Redesigning a minibinder against a bacterial muconolactone isomerase domain

A serine near the end of a target helix marked this binding site, with side chains from both helices of a 64-residue minibinder gathered around it. The target was a bacterial muconolactone isomerase domain-containing protein. All structures and outcomes described here were computed, and none was measured in an experiment.

Target sequence: MQLMIVGEHELGRWKEIREKVSRIFNQPPPGVRILHRYATLNGNLTFAIIEAEREEEVAKLMTELSAMSRYTVYPIYEVGEREQAEVVKEESFDSMHGPI

Starting binder: MSRREEQLLFLIRQAEKIQPSFNEKLEEVRRSGVSGAEKRRQRRQILRNKRQLMAQARAARRAV

The binder's first helix ran from target Tyr77, Pro75 and Met1 along the helical stretch from Glu55 to Ser66. Its second helix lay against target Ser66, Ala67, Ser69 and the strand from Arg70 to Val73. Each variant was made from the current lead, the best design up to that point, and compared with it. Substitutions always refer to the binder.

Q45L/R48S changed two residues of the second helix: Gln45, which rested on target Ala67 and Ser69, and Arg48, which lay against target Arg70. The pair was predicted to boost binding and became the current lead. Leu45 contacted Ser69, and Ser48 hydrogen bonded to Arg70. Relief of repulsion between the two arginines was a plausible reason, although neither substitution was tested alone.

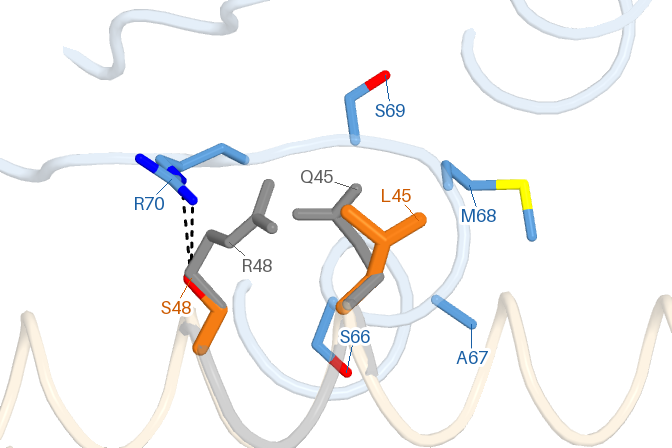
Q45L/R48S beside target Ser66 through Arg70, with old side chains in gray, new ones in orange and target residues in blue. These views use one predicted model apiece and draw its polar contacts as dashes; the description keeps to bonds found in a majority of the models.

K25G/L45I replaced binder Lys25, which touched target Thr63 and formed a salt bridge with Glu64, along with the new Leu45 on target Ser69. This variant was predicted to bind far worse and was dropped. Ile45 reached target Met68 and Ser69, but Gly25 made no lasting contact, and binder Phe22 came away from target Met62, Thr63 and Ser66. Glycine may have loosened the first helix, and the beta-branched isoleucine may also have fitted poorly.

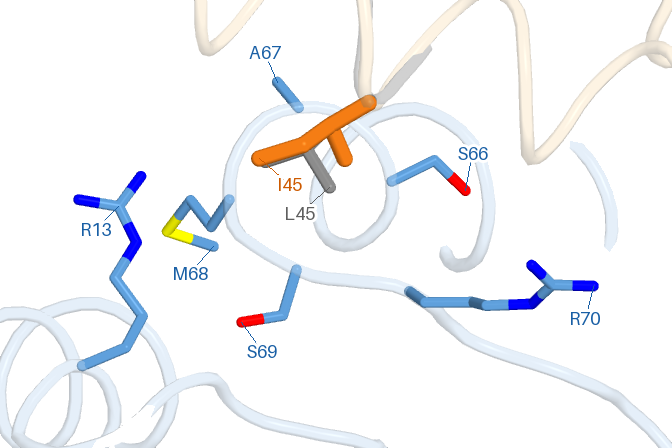
L45I with target Arg13 and Ser66 through Arg70.

Q42Y put an aromatic ring in the second helix where Gln42 leaned on target Ala67. It came out behind in the prediction, so glutamine stayed. Tyr42 still touched only Ala67, while the distant binder Arg3 gained a salt bridge to target Glu83. These contacts did not explain the decline.

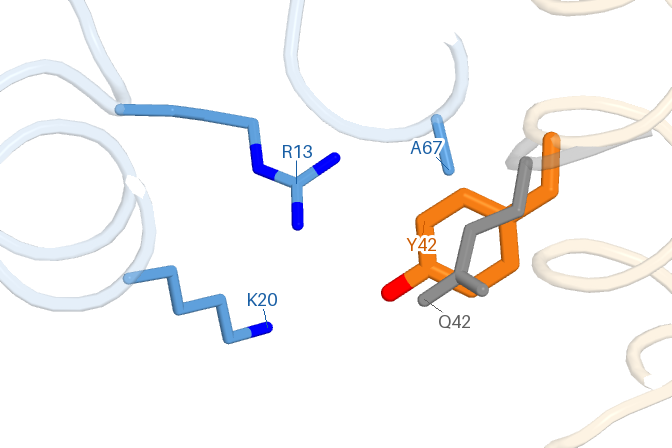
Q42Y near target Arg13, Lys20 and Ala67.

E6R reversed the charge of a first-helix residue that only grazed target Met1. The substitution was expected to enhance affinity and was carried forward. Arg6 was just as peripheral, and binder Ser48 lost its hydrogen bond to target Arg70, so direct contacts offered no explanation. A longer-range attraction to acidic parts of the target was one possibility.

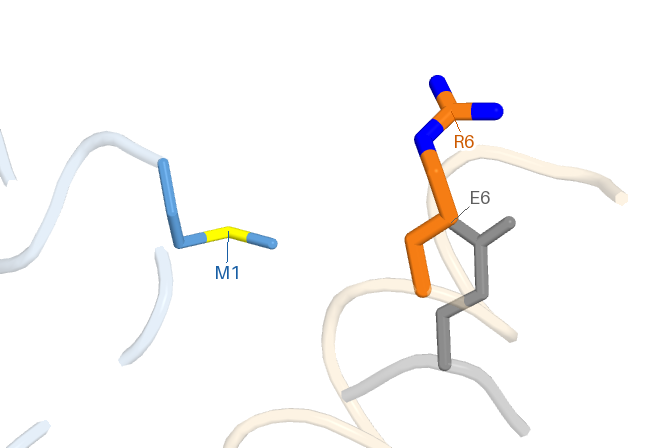
E6R next to target Met1.

Q14V exchanged binder Gln14, which sat on target Val58 and Ala59, for a smaller nonpolar residue. Predicted binding was essentially unchanged, and the current lead stayed as it was. Val14 kept both contacts and added target Glu55, suggesting that the glutamine's amide had contributed little.

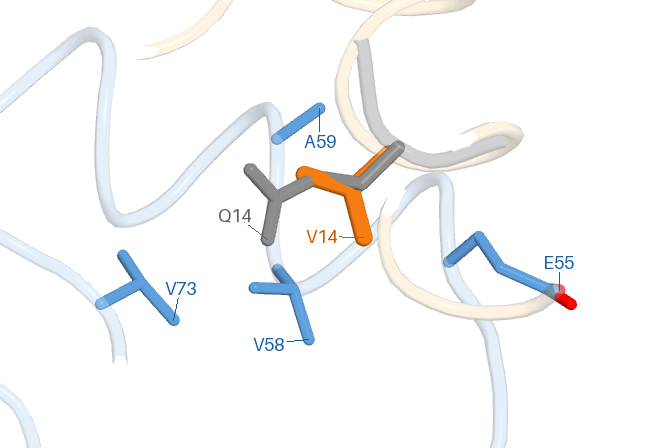
Q14V among target Glu55, Val58, Ala59 and Val73.

R6M/I18W/F22Q altered the first helix at Arg6, on the fringe of target Met1, at Ile18, on target Ala59, and at Phe22, which covered target Met62, Thr63 and Ser66. By the model, this variant was much less likely to bind, and it was discarded. Met6 stayed peripheral, Trp18 took over the phenylalanine's patch, Gln22 only brushed Thr63, and binder Ser21 lost its hydrogen bond to Thr63. Crowding by tryptophan, loss of the phenyl ring, or both could have been responsible, and giving up Arg6 may have added to the cost.

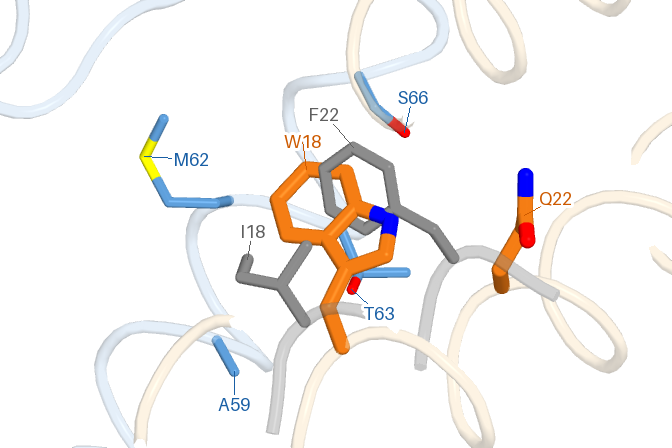
I18W/F22Q facing target Ala59, Met62, Thr63 and Ser66.

R13Q/L53I changed the binder's Arg13, which formed a salt bridge with target Glu55, and Leu53, which lightly touched target Met62 and Val73. The combination was predicted to diminish binding and was not kept. Gln13 stayed against Glu55 without the charge pairing, Ile53 had no stable contact, and binder Gln14 lost target Val58. Either substitution could have accounted for the result.

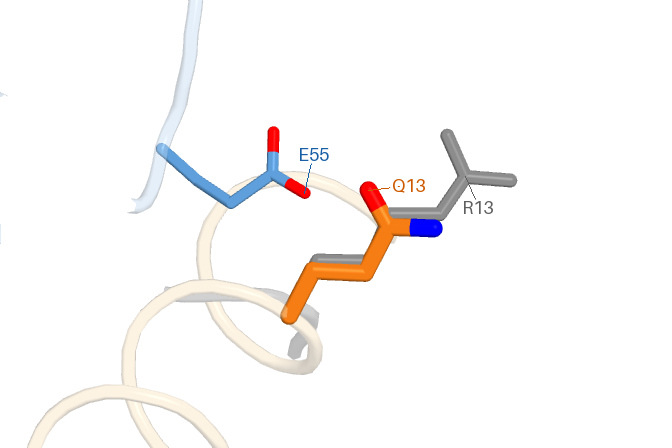
R13Q opposite target Glu55.

R3W/R4W placed tryptophans at the start of the first helix, where Arg3 lay on target Tyr77 and Arg4 skimmed target Glu91. The variant came out far behind in the prediction and was set aside. Trp3 contacted target Tyr77, Glu83 and Val87, and Trp4 contacted Glu90, Met96 and His97. The wider footprint may have been a poor trade for two positive charges beside this glutamate-rich end of the target.

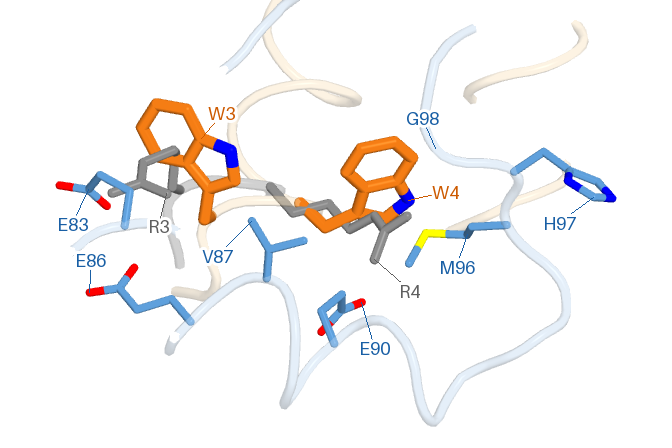
R3W/R4W with target Glu83, Val87, Glu90, Met96 and His97.

N49L replaced binder Asn49, which hydrogen bonded to the target backbone at Ser66, Ser69 and Tyr71 and also rested against Ser66 and Arg70. This single substitution was expected to reduce affinity sharply, and asparagine was retained. Leu49 touched target Met62 and Ser66 but made none of those hydrogen bonds, and contacts along the first helix shifted too. Leucine is close to asparagine in size but has no polar side-chain atoms, so it probably left the target backbone between helix and strand without a partner.

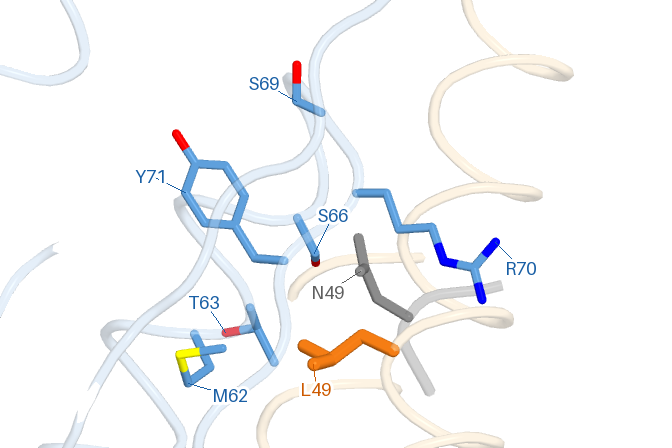
N49L beside target Met62, Ser66, Ser69, Arg70 and Tyr71.

E5N/S21T combined a change at binder Glu5, which had no consistent target contact, with one at Ser21, which touched and hydrogen bonded to target Thr63. It was predicted to bind worse and was dropped. Asn5 remained clear of the target and Thr21 kept the serine's interactions, so the contacts gave no reason. Asparagine forms helices less readily than glutamate, which might have played a part.

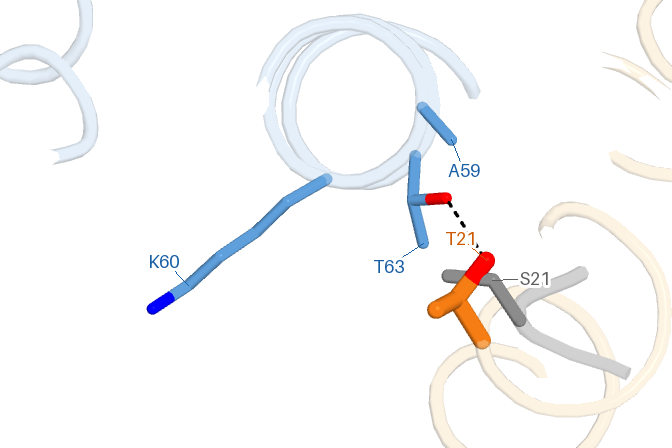
S21T near target Ala59, Lys60 and Thr63.

Q7M/E38S/Q42A involved both binder helices. Gln7 lay on target Met1 and Pro75 and hydrogen bonded to the Ile76 backbone, Glu38 paired with target Arg13, and Gln42 touched target Ala67. The model made this variant less likely to bind, leaving the current lead in place. Met7 spread over Met1, Pro75, Ile76 and Tyr77 without the hydrogen bond, Ser38 lost the salt bridge, and Ala42 hardly reached Ala67. The extra nonpolar contact apparently did not repay these losses, whose separate costs were unknown.

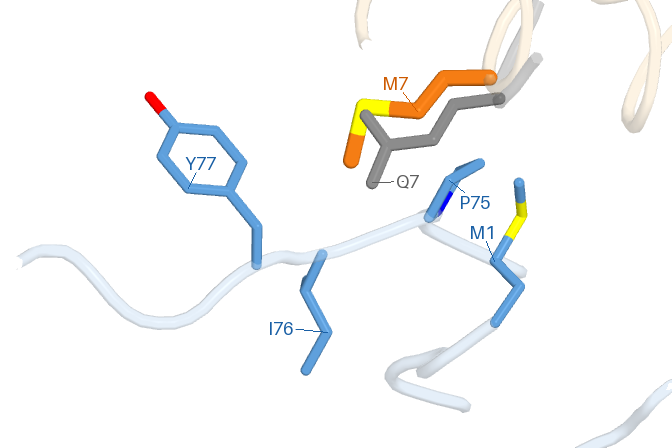
Q7M with target Met1, Pro75, Ile76 and Tyr77.

K25Q/N49Q/L53E changed binder Lys25 on target Thr63, the backbone-binding Asn49, and Leu53 at the edge of target Met62 and Val73. It was predicted to bind far worse and was rejected. The binder could not be placed reliably on the target, so no new contacts could be read. A longer amide at position 49 might have missed the backbone groups, and a charge at 53 might have clashed with its nonpolar surroundings, but both ideas were conjecture.

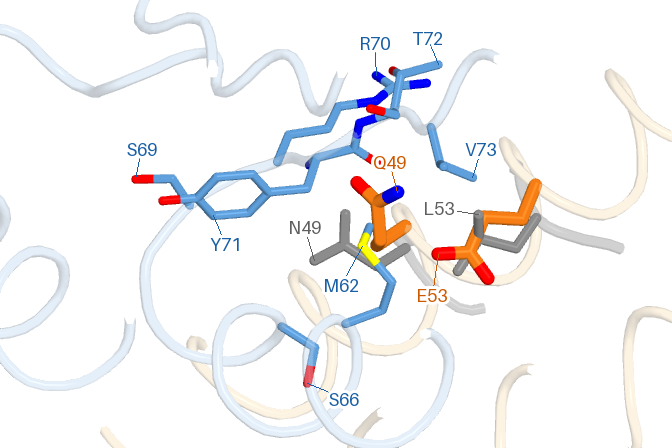
N49Q/L53E overlaid on the earlier design's pose, with target Met62, Ser66 and Ser69 through Val73.

L11V/E38K shortened binder Leu11, which sat on target Pro75, and reversed the charge of Glu38, the partner of target Arg13. The pair was predicted to diminish binding greatly and was not adopted. Val11 still touched Pro75, whereas Lys38 lost the salt bridge and lay close to target Lys20. Trading attraction for repulsion was a likely contributor, though valine's shorter reach and weaker helix preference could also have mattered.

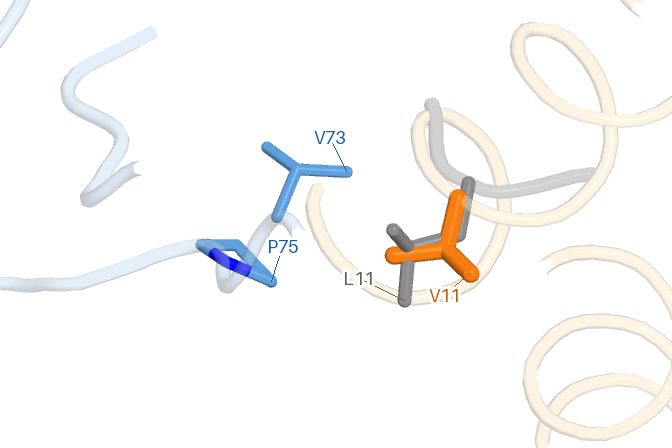
L11V beside target Val73 and Pro75.

Q14V/I18A/S21G trimmed successive turns of the first helix: Gln14 on target Val58 and Ala59, Ile18 on Ala59, and Ser21, hydrogen bonded to Thr63. This variant came out ahead in the prediction and became the current lead. Val14 touched target Glu55, Val58 and Ala59, Ala18 kept Ala59, and Gly21 only grazed Thr63. Binder Arg3 and Lys17 gained contacts with target Glu83 and Glu55, respectively, while binder Phe22, Lys25 and Asn49 each gave up some packing. Smaller side chains may have let the helices settle together differently. Since Q14V alone had been neutral, the gain presumably needed at least one of the other two substitutions.

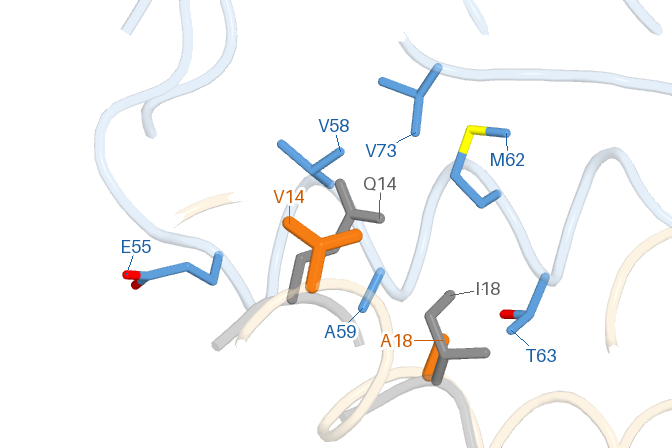
Q14V/I18A along target Glu55, Val58, Ala59, Met62 and Thr63.

K25H replaced binder Lys25, which in the current lead formed a salt bridge with target Glu64. The prediction was about level, and lysine stayed. His25 hydrogen bonded to target Ser66 and the Thr63 backbone and lay against Glu64 and Ala67, while binder Arg3 lost target Glu83. The new interactions seemed to offset the lost ones.

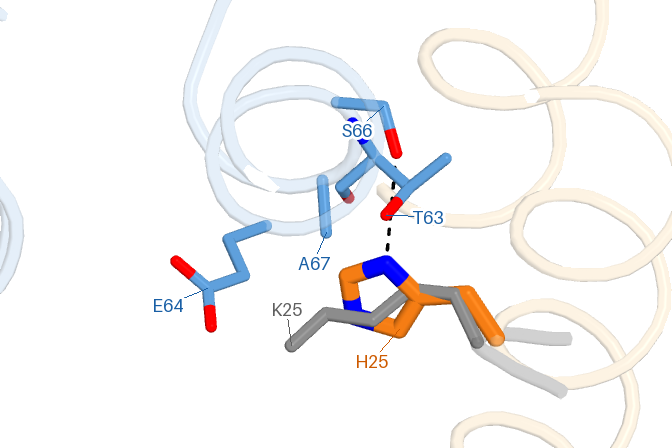
K25H with target Thr63, Glu64, Ser66 and Ala67.

V14Y enlarged binder Val14, which contacted target Glu55, Val58 and Ala59. Expected affinity hardly moved, so valine was kept. Tyr14 held those contacts and extended to target Met62 and Val73, while binder Lys17 lost its contact with Glu55. There appeared to be room for a ring here, but no net reward for filling it.

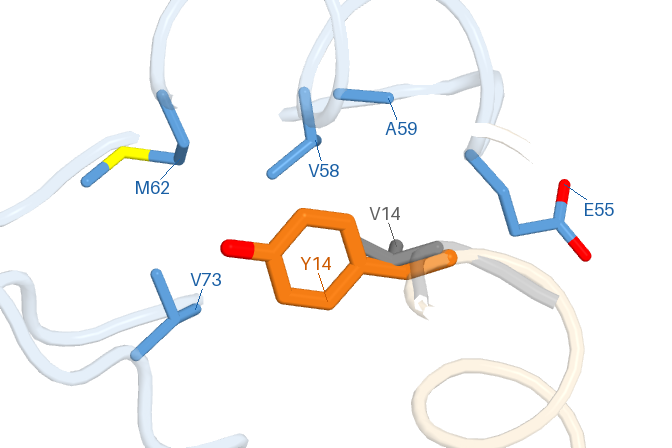
V14Y among target Glu55, Val58, Ala59, Met62 and Val73.

R13H changed the binder's Arg13, which by then rested on target Glu55 without a salt bridge. The variant was predicted to bind about equally well and was not carried forward. His13 touched and hydrogen bonded to Glu55, while binder Arg3 lost target Glu83 and binder Arg41 lost a salt bridge to target Glu10. Histidine was apparently an adequate partner for the glutamate in this setting.

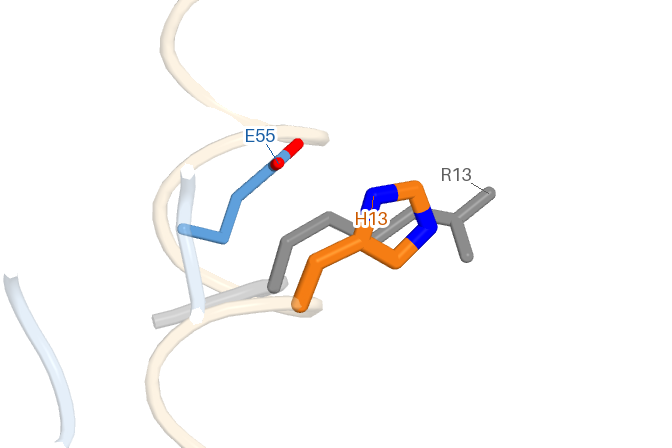
R13H opposite target Glu55.

The best design overall carried E6R/Q14V/I18A/S21G/Q45L/R48S. It was predicted to bind far better than the starting binder, and its interface was modelled with confidence.

Final binder: MSRRERQLLFLIRVAEKAQPGFNEKLEEVRRSGVSGAEKRRQRRLILSNKRQLMAQARAARRAV

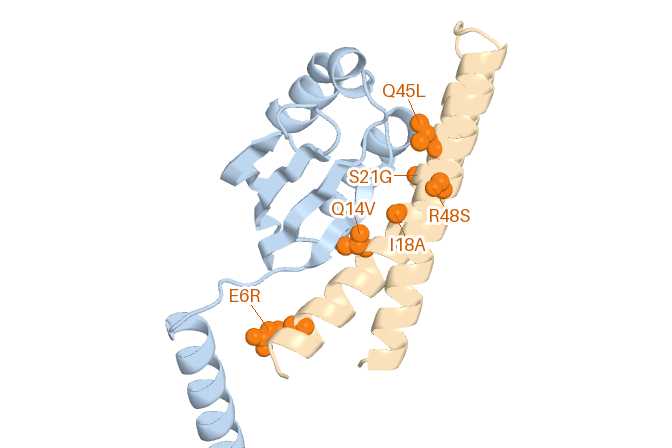
The final complex, with the target in pale blue, the binder in pale orange and side chains that differ from the start as orange spheres.

For this target, the predictions most clearly favored asparagine at binder position 49, hydrogen bonded to the target backbone at Ser66, Ser69 and Tyr71. Variants with several substitutions also pointed, less directly, to binder Gln7 at the target Ile76 backbone, an acidic residue at 38 facing target Arg13, Leu11 on target Pro75, Phe22 over target Thr63 and Ser66, and arginines at 3 and 4. Binder Phe10, set among target Met1, Leu3, Arg54, Glu55 and Val58, and binder Gln56, bonded to the target Val73 backbone, belonged to both the starting and final interfaces but were never varied.

The predictions also favored arginine at binder position 6, leucine at 45 together with serine at 48, and small residues at 18 and 21 together with Val14. Position 14 accepted glutamine, valine or tyrosine, and positions 13 and 25 accepted histidine. They argued against tyrosine at 42 and, with the caution due to combined substitutions, against tryptophans at 3, 4 and 18, glycine at 25, and positive charges at 38 or 48 beside basic target residues. Above all, they disfavored giving up hydrogen bonds to the target backbone in exchange for nonpolar contact.